Engineer: The target is a HEAT repeat domain-containing protein from an unclassified Streptomyces, and the starting design is a 73-residue minibinder.

Target: MRDGDLLPEITRALLSLAEAPDADVRGEAAAALAGSPDRTPAVADALAVLLGEDNQLVRLEAAYGLALRDDPRTAEAIERVGPLGDGFEHDPRVDGLWRWRWRNGNSPGE

Starting design: SGEEEALDREAARIIDELERLLERALETGDYSEAVKAATSAAKAVLARKKFTKGQKKLLRTIARILRIIQKQL

Predicted complex (target, then binder):
Amino acid sequence: MRDGDLLPEITRALLSLAEAPDADVRGEAAAALAGSPDRTPAVADALAVLLGEDNQLVRLEAAYGLALRDDPRTAEAIERVGPLGDGFEHDPRVDGLWRWRWRNGNSPGE
Amino acid sequence: SGEEEALDREAARIIDELERLLERALETGDYSEAVKAATSAAKAVLARKKFTKGQKKLLRTIARILRIIQKQL
């Protein structure tokens, strides 16, 4: 049974949580928004704002979410994540960003 | 303080209720009640300027629950 359109209600709540004053709450919201099936610009815009988070893992989630949407801000997002330390060799988010970058020519000096 | 402990006990009760609603939703495929409860709880806590430890945990739990639900849609 369809329960109406629950996704917009979920998205509105997640967008509010992404602006909460607690960084851990914003980080949980970032992970949820990145993986959301909601492809509207509001989610992409929120992910772009989350690129400014102090927590590198939150920036990684945001960049990955933009990559999944093929958002034109993804190249900048990858730079905003910054260098990743040990333990990310097999991270599916890093792999997804690498694949996105490869597909898109990876030519910042063009 | 006693007020903070009361707020934390209330947050814990809400967490338990949301987890029960999620479990039932996953069994039945009907997510409406879990979404409504989770979004209402988030709105209530987010109206505050400062959060107790329990309230922060509640907000994190809400985000995780909504993430799980949206994967089912």
């Amino acid at each position: 049974m369809r329960d109406g359109d629950l996704l917009p209600e979920i998205t509105r709540a997640l967008l509010s949580l992404a602006e909460a004053p607690d960084a851990d709450v914003r980080g949980e919201a970032a992970a949820a928004l990145a993986g959301s099936p909601d492809r509207t610009p509001a989610v992409a815009d929120a992910l772009a704002v989350l690129l400014g988070e102090d927590n590198q893992l939150v920036r990684l989630e945001a960049a990955y979410g933009l990559a999944l949407r093929d958002d034109p801000r993804t190249a900048e997002a990858i730079e905003r994540v910054g260098p990743l330390g040990d333990g990310f060799e097999h991270d599916p988010r890093v792999d997804g960003l690498w694949r996105w970058r490869w597909r898109n020519g990876n030519s910042p000096g063009e | 303080s006693g007020e903070e402990e009361a707020l934390d006990r209330e947050a814990a009760r809400i967490i338990d209720e949301l987890e029960r609603l999620l479990e039932r939703a996953l069994e039945t495929g009907d997510y409406s009640e879990a979404v409504k409860a989770a979004t209402s709880a988030a709105k209530a806590v987010l109206a505050r300027k400062k959060f107790t430890k329990g309230q922060k945990k509640l907000l994190r739990t809400i985000a995780r629950i909504l993430r799980i639900i949206q994967k089912q849609l």

How does the binder sit?

Analyst: All the structures and binding outcomes here are computed, not measured. The binder lies against the target with its second and third helices. Its Val35, Leu46, Leu59 and Leu66 cover a hydrophobic strip formed by target Leu6, Ile10, Leu14, Leu17 and Val25. Alongside, its Lys56, Arg60 and Arg64 face the target's acidic Asp22, Asp24 and Glu28. Each variant is compared with the parent sequence, meaning the best design so far, and only improvements are carried forward.

Engineer: What does changing phenylalanine 51 to lysine do?

Analyst: Phe51 sits in a binder loop, resting on target Pro21. The variant is predicted to bind worse. The lysine only grazes that proline, and binder Lys56 loses its salt bridge to target Asp22, though these changes alone may not explain the result.

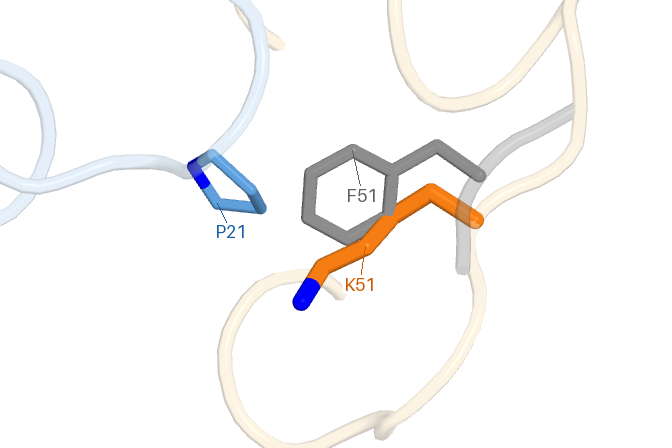
Phenylalanine 51 to lysine beside target Pro21, with the old side chain gray, the new one orange and the target blue. Dashes in these pictures mark polar contacts in a single prediction; the text counts only contacts that most of the models share.

Engineer: And glutamine 72 to asparagine?

Analyst: Gln72, at the end of the third helix, has no lasting contact with the target. Predicted affinity is essentially unchanged, so the parent sequence stays. Asparagine finds no partner either, which probably explains the indifference, although binder Gln70 loses touch with target Ile10.

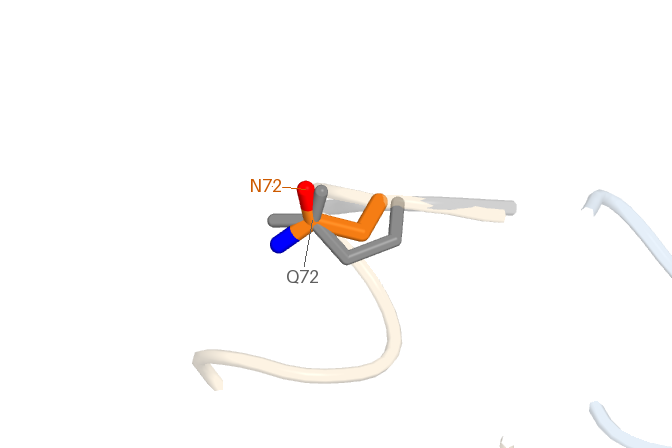
Glutamine 72 to asparagine, with no target residue near enough to draw.

Engineer: What about arginine 60 to glutamine?

Analyst: Arg60 reaches from the third helix across target Asp24, Val25 and Glu28. Predicted affinity decreases sharply. Glutamine keeps the latter two contacts but loses Asp24, which pairs with binder Lys56 instead. This acidic patch seems to favor a long, positive side chain at position 60.

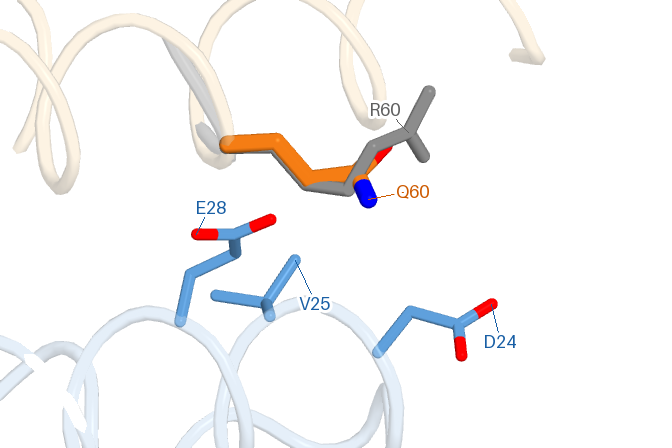
Arginine 60 to glutamine, with target Asp24, Val25 and Glu28.

Engineer: Suppose we combine glutamine 70 to aspartate with lysine 71 to glutamine.

Analyst: Both are in the third helix. Gln70 meets target Ile10, Ser36 and Pro37 and hydrogen-bonds to the backbone of target Ala32, while Lys71 has no steady partner. The variant is a far poorer predicted binder, with no reliable placement on the target. A charge beside nonpolar residues may be costly, but the two substitutions cannot be separated.

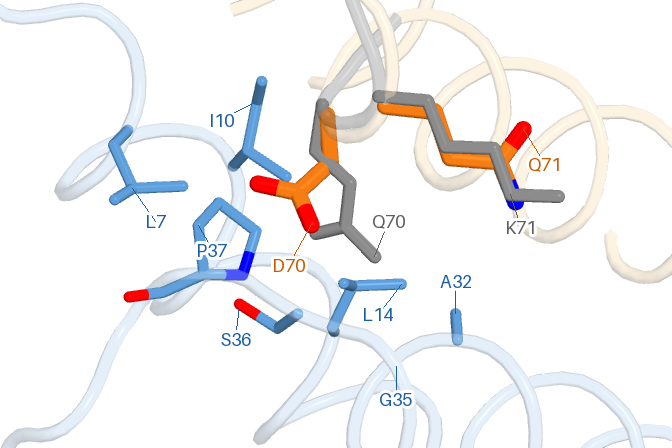
Glutamine 70 to aspartate and lysine 71 to glutamine, overlaid on the parent's pose near target Ile10, Ala32, Ser36 and Pro37.

Engineer: How does lysine 56 to arginine fare?

Analyst: Lys56, in the third helix, forms a salt bridge with target Asp22. The variant is predicted to bind much worse. Its position on the target is uncertain, so contacts offer no explanation, but positive charge alone is apparently insufficient.

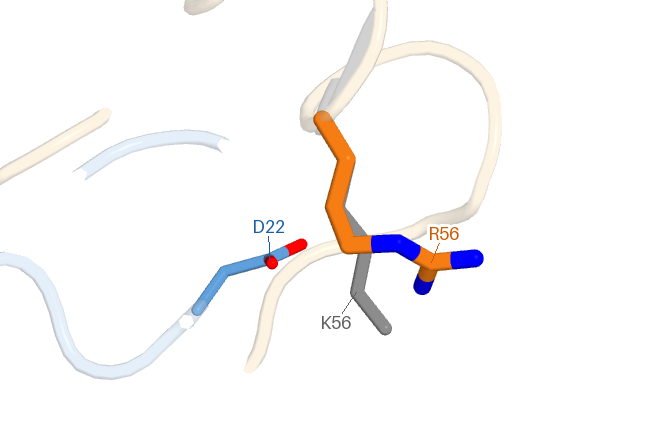
Lysine 56 to arginine, overlaid on the parent's pose beside target Asp22.

Engineer: And leucine 73 to valine?

Analyst: Leu73, the binder's last residue, lies against target Leu6 and Leu7. Predicted affinity decreases greatly. The shorter valine only brushes those leucines and target Ile10. Reduced reach may contribute in this parent sequence, without necessarily explaining so large a drop.

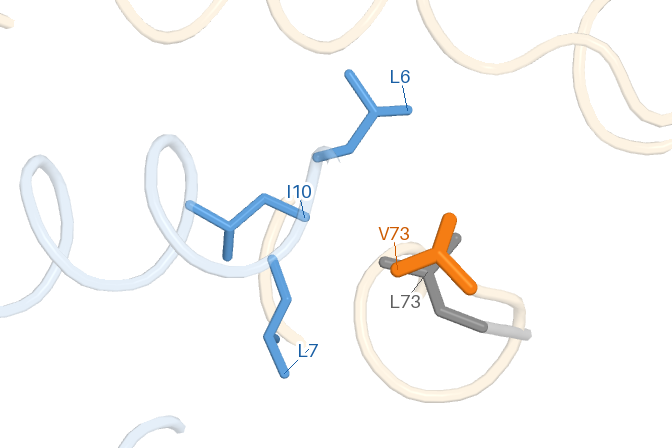
Leucine 73 to valine, with target Leu6, Leu7 and Ile10.

Engineer: What about serine 32 to valine together with arginine 60 to glutamine?

Analyst: Ser32, in the second helix, skims target Leu6, and Arg60 spans target Asp24, Val25 and Glu28. This is a much poorer predicted binder. Val32 settles against target Met1 and Leu6, but Gln60 again misses Asp24. Given its effect alone, the glutamine is the likely cause.

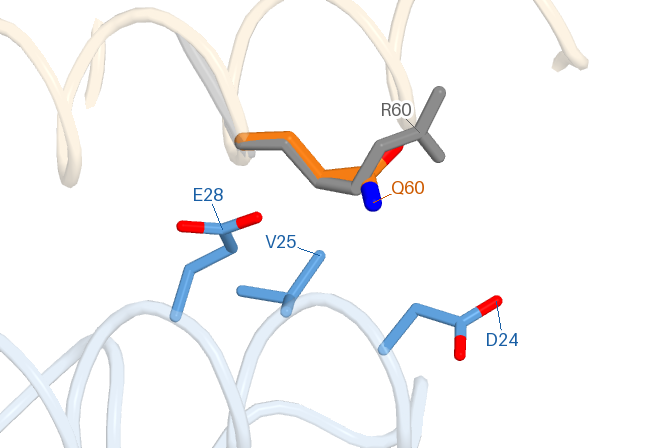
Arginine 60 to glutamine in the paired variant, with target Asp24, Val25 and Glu28.

Engineer: What about threonine 39 to valine together with glutamine 70 to leucine?

Analyst: Thr39, in the second helix, touches target Glu9 and Ala13 and hydrogen-bonds to the glutamate. Gln70 meets target Ile10, Ser36 and Pro37 and bonds to the Ala32 backbone. The variant is predicted to bind better and becomes the parent sequence. Both hydrogen bonds disappear while the packing at both positions remains, and binder Leu73 leaves target Leu6 and Leu7. Nonpolar side chains may be cheaper to bury here, since they give up no strong interactions with water, but neither substitution can be credited individually.

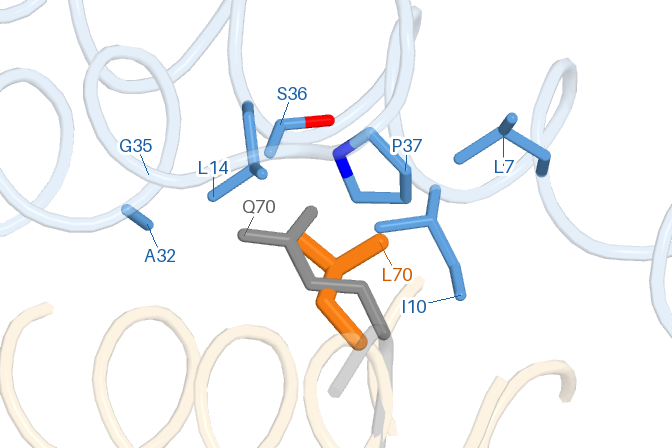
Glutamine 70 to leucine, with target Ile10, Ala32, Ser36, Pro37 and their neighbors.

Engineer: How about leucine 59 to glutamine?

Analyst: Leu59, in the third helix, sits against target Leu17 and Val25. Predicted affinity decreases. Glutamine keeps both contacts, and binder Lys56 and Arg60 gain salt bridges to target Asp24 and Glu28, respectively, while binder Val35 loses target Glu9. The new bridges probably cannot repay placing a polar amide on a hydrophobic surface.

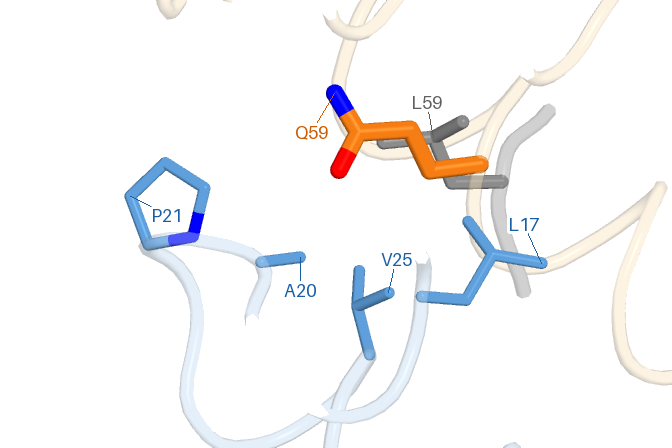
Leucine 59 to glutamine, with target Leu17, Ala20, Pro21 and Val25.

Engineer: And lysine 56 to glutamate with leucine 66 to isoleucine?

Analyst: Lys56 pairs with target Asp22, and Leu66, further along the same helix, covers target Ile10 and Leu14. The variant is predicted to bind far worse, and no dependable arrangement emerges. Glutamate could repel the aspartate, and isoleucine's branching near the backbone could disturb packing, but their shares are unknown.

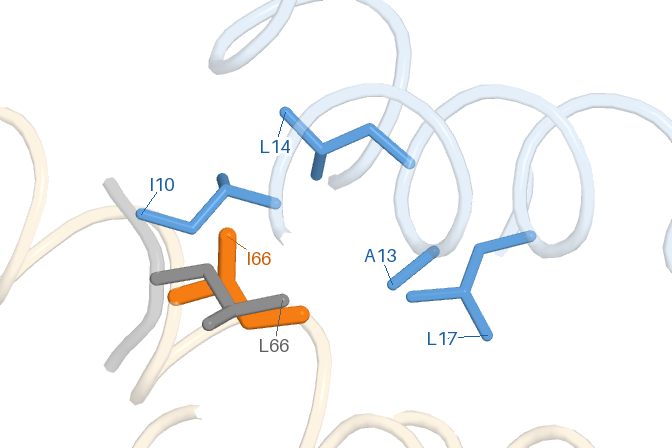
Leucine 66 to isoleucine, with target Ile10, Ala13, Leu14 and Leu17.

Engineer: What happens with leucine 59 to lysine?

Analyst: The leucine's partners are target Leu17 and Val25. Predicted affinity decreases steeply. Lysine still touches both and forms a salt bridge with target Asp22, but the binder shifts, its Lys56 loses that same bridge, and its Val35 loses target Glu9. The added charge probably suits the hydrophobic site poorly and competes for a neighbor's partner.

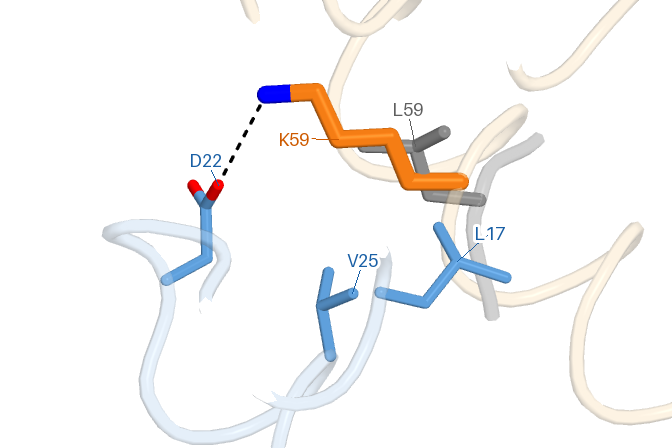
Leucine 59 to lysine, with target Leu17, Asp22 and Val25.

Engineer: And isoleucine 62 to methionine?

Analyst: Ile62, in the third helix, only just reaches target Leu17. The variant is a poorer predicted binder. Methionine makes no persistent target contact, and so small a change leaves the result largely unexplained.

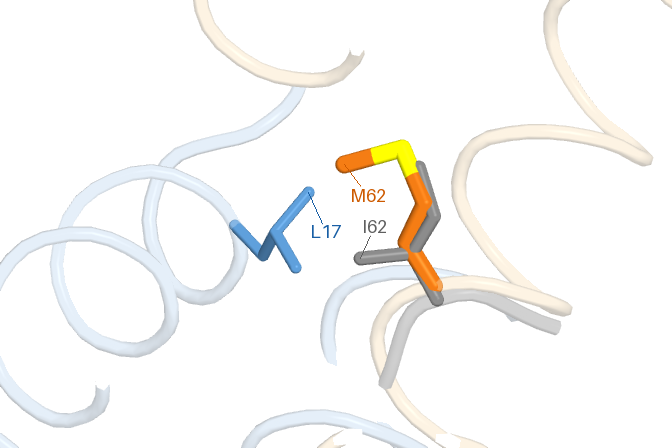
Isoleucine 62 to methionine beside target Leu17.

Engineer: What does arginine 67 to valine do?

Analyst: Arg67 extends from the third helix over target Ala31 and Ala32. The variant is predicted to bind much worse. Valine reaches only Ala32, while binder Arg60 and Arg64 lose packing against target Asp24 and Glu28, respectively. Arginine's long stem probably supplies coverage that a short, branched residue cannot.

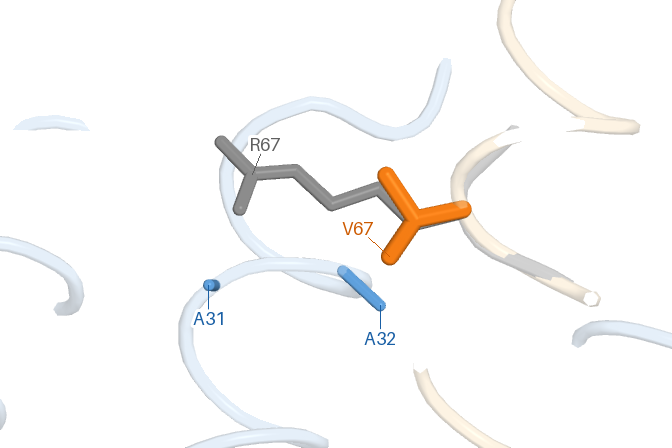
Arginine 67 to valine, with target Ala31 and Ala32.

Engineer: How about aspartate 30 to glutamate plus leucine 59 to tryptophan?

Analyst: Asp30 is a loop residue without a steady target partner, and Leu59 rests on target Leu17 and Val25. Predicted affinity decreases. Glu30 stays unengaged, while tryptophan adds target Ala20 and Pro21. New salt bridges form nearby, but binder Val35, Leu46 and Arg64 lose packing against target Glu9, Leu17 and Glu28, respectively. The bulky ring may unsettle its surroundings, though its effect is not isolated.

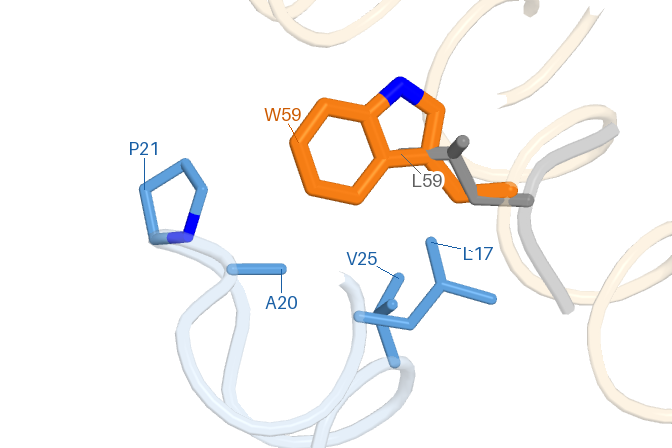
Leucine 59 to tryptophan, with target Leu17, Ala20, Pro21 and Val25.

Engineer: And valine 39 to threonine with lysine 56 to arginine?

Analyst: Val39 touches target Glu9 and Ala13, and Lys56 bridges to target Asp22. This is a far poorer predicted binder. Threonine regains its hydrogen bond to Glu9 and arginine keeps the salt bridge, while binder Leu70 loses target Pro37. Those contacts hardly explain the drop, although arginine's earlier result makes it a plausible contributor.

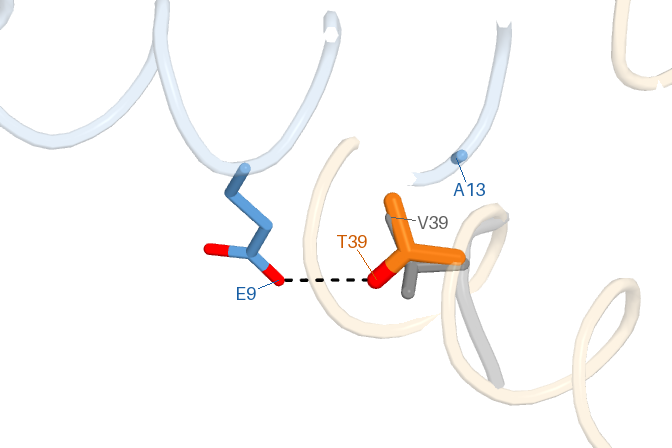
Valine 39 to threonine, with target Glu9 and Ala13.

Engineer: What does phenylalanine 51 to lysine do in the current parent sequence?

Analyst: The loop's Phe51 still rests on target Pro21. Predicted affinity increases, and this variant becomes the parent sequence. As before, lysine scarcely meets the proline and binder Lys56 loses its salt bridge to target Asp22, so the contacts do not explain the reversal. The effect apparently depends on the background, which now includes Val39 and Leu70.

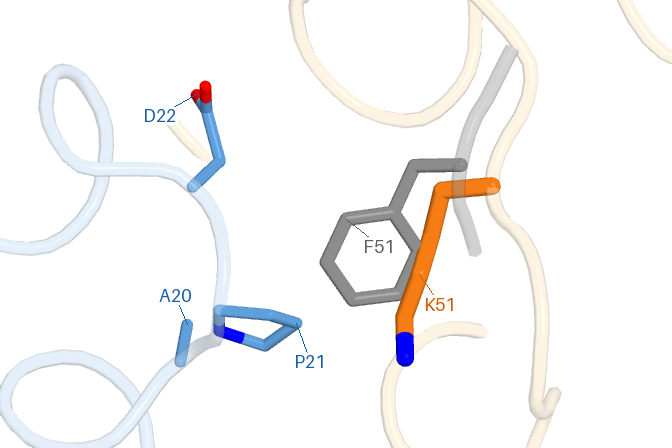
Phenylalanine 51 to lysine, with target Ala20, Pro21 and Asp22.

Engineer: What about leucine 59 to valine?

Analyst: Leu59 spans target Leu17 and Val25. The variant is predicted to bind far worse. Valine retains only Val25, binder Val39 loses target Ala13, and binder Arg60 loses target Asp24 and Val25. Although hydrophobic, valine seems too short to fill this site.

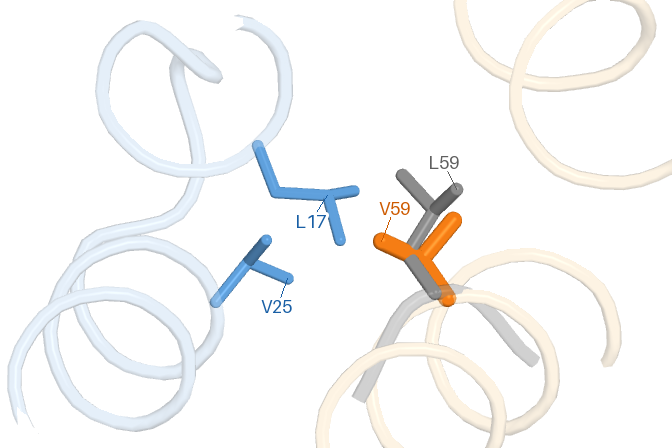
Leucine 59 to valine, with target Leu17 and Val25.

Engineer: And alanine 63 to tyrosine with leucine 66 to phenylalanine?

Analyst: On the third helix, Ala63 lies against target Glu28, and Leu66 against target Ile10 and Leu14. Predicted affinity decreases greatly, and the binder cannot be placed with confidence. Two aromatic rings may overcrowd the interface, though either could be responsible.

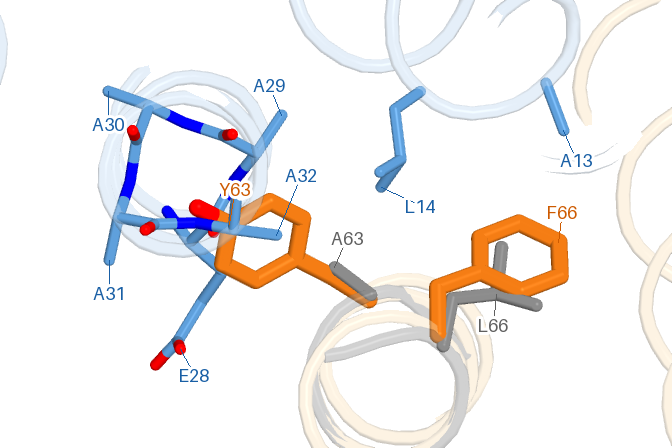
Alanine 63 to tyrosine and leucine 66 to phenylalanine, overlaid on the parent's pose near target Ala13, Leu14, Glu28 and Ala32.

Engineer: Which design comes out best overall?

Analyst: The one carrying threonine 39 to valine, phenylalanine 51 to lysine and glutamine 70 to leucine. It is predicted to bind far better than the starting design, with a confidently modelled interface.

Its sequence: SGEEEALDREAARIIDELERLLERALETGDYSEAVKAAVSAAKAVLARKKKTKGQKKLLRTIARILRIILKQL

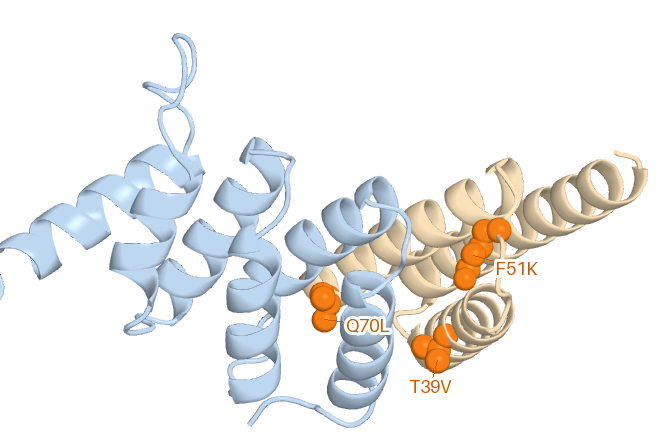
The final complex, with the target pale blue, the binder pale orange and side chains that differ from the start as orange spheres.

Engineer: So what does this target want from a binder?

Analyst: The predictions favor closely fitted nonpolar side chains along the target's hydrophobic strip. Binder Val35, Val39 and Leu46 provide them from the second helix, and Leu59, Leu66 and Leu70 from the third, with Val39 and Leu70 supported only as a pair. Position 59 prefers leucine to the polar, charged and shorter alternatives tried, and probably to tryptophan.

They also favor lysine at 56 and arginine at 60 facing the target's acidic patch, where binder Arg64 keeps its salt bridge, and a long arginine at 67 over target Ala31 and Ala32. Lysine at 51 is favored only in the background with Val39 and Leu70.

The predictions argue against arginine at 56, methionine at 62 and, in the starting design, valine at 73. Paired substitutions also cast doubt on acidic residues at 56 or 70 and aromatic bulk at 63 and 66. Extra contacts and salt bridges do not ensure higher predicted affinity here; a side chain's size, shape and polarity appear to matter more.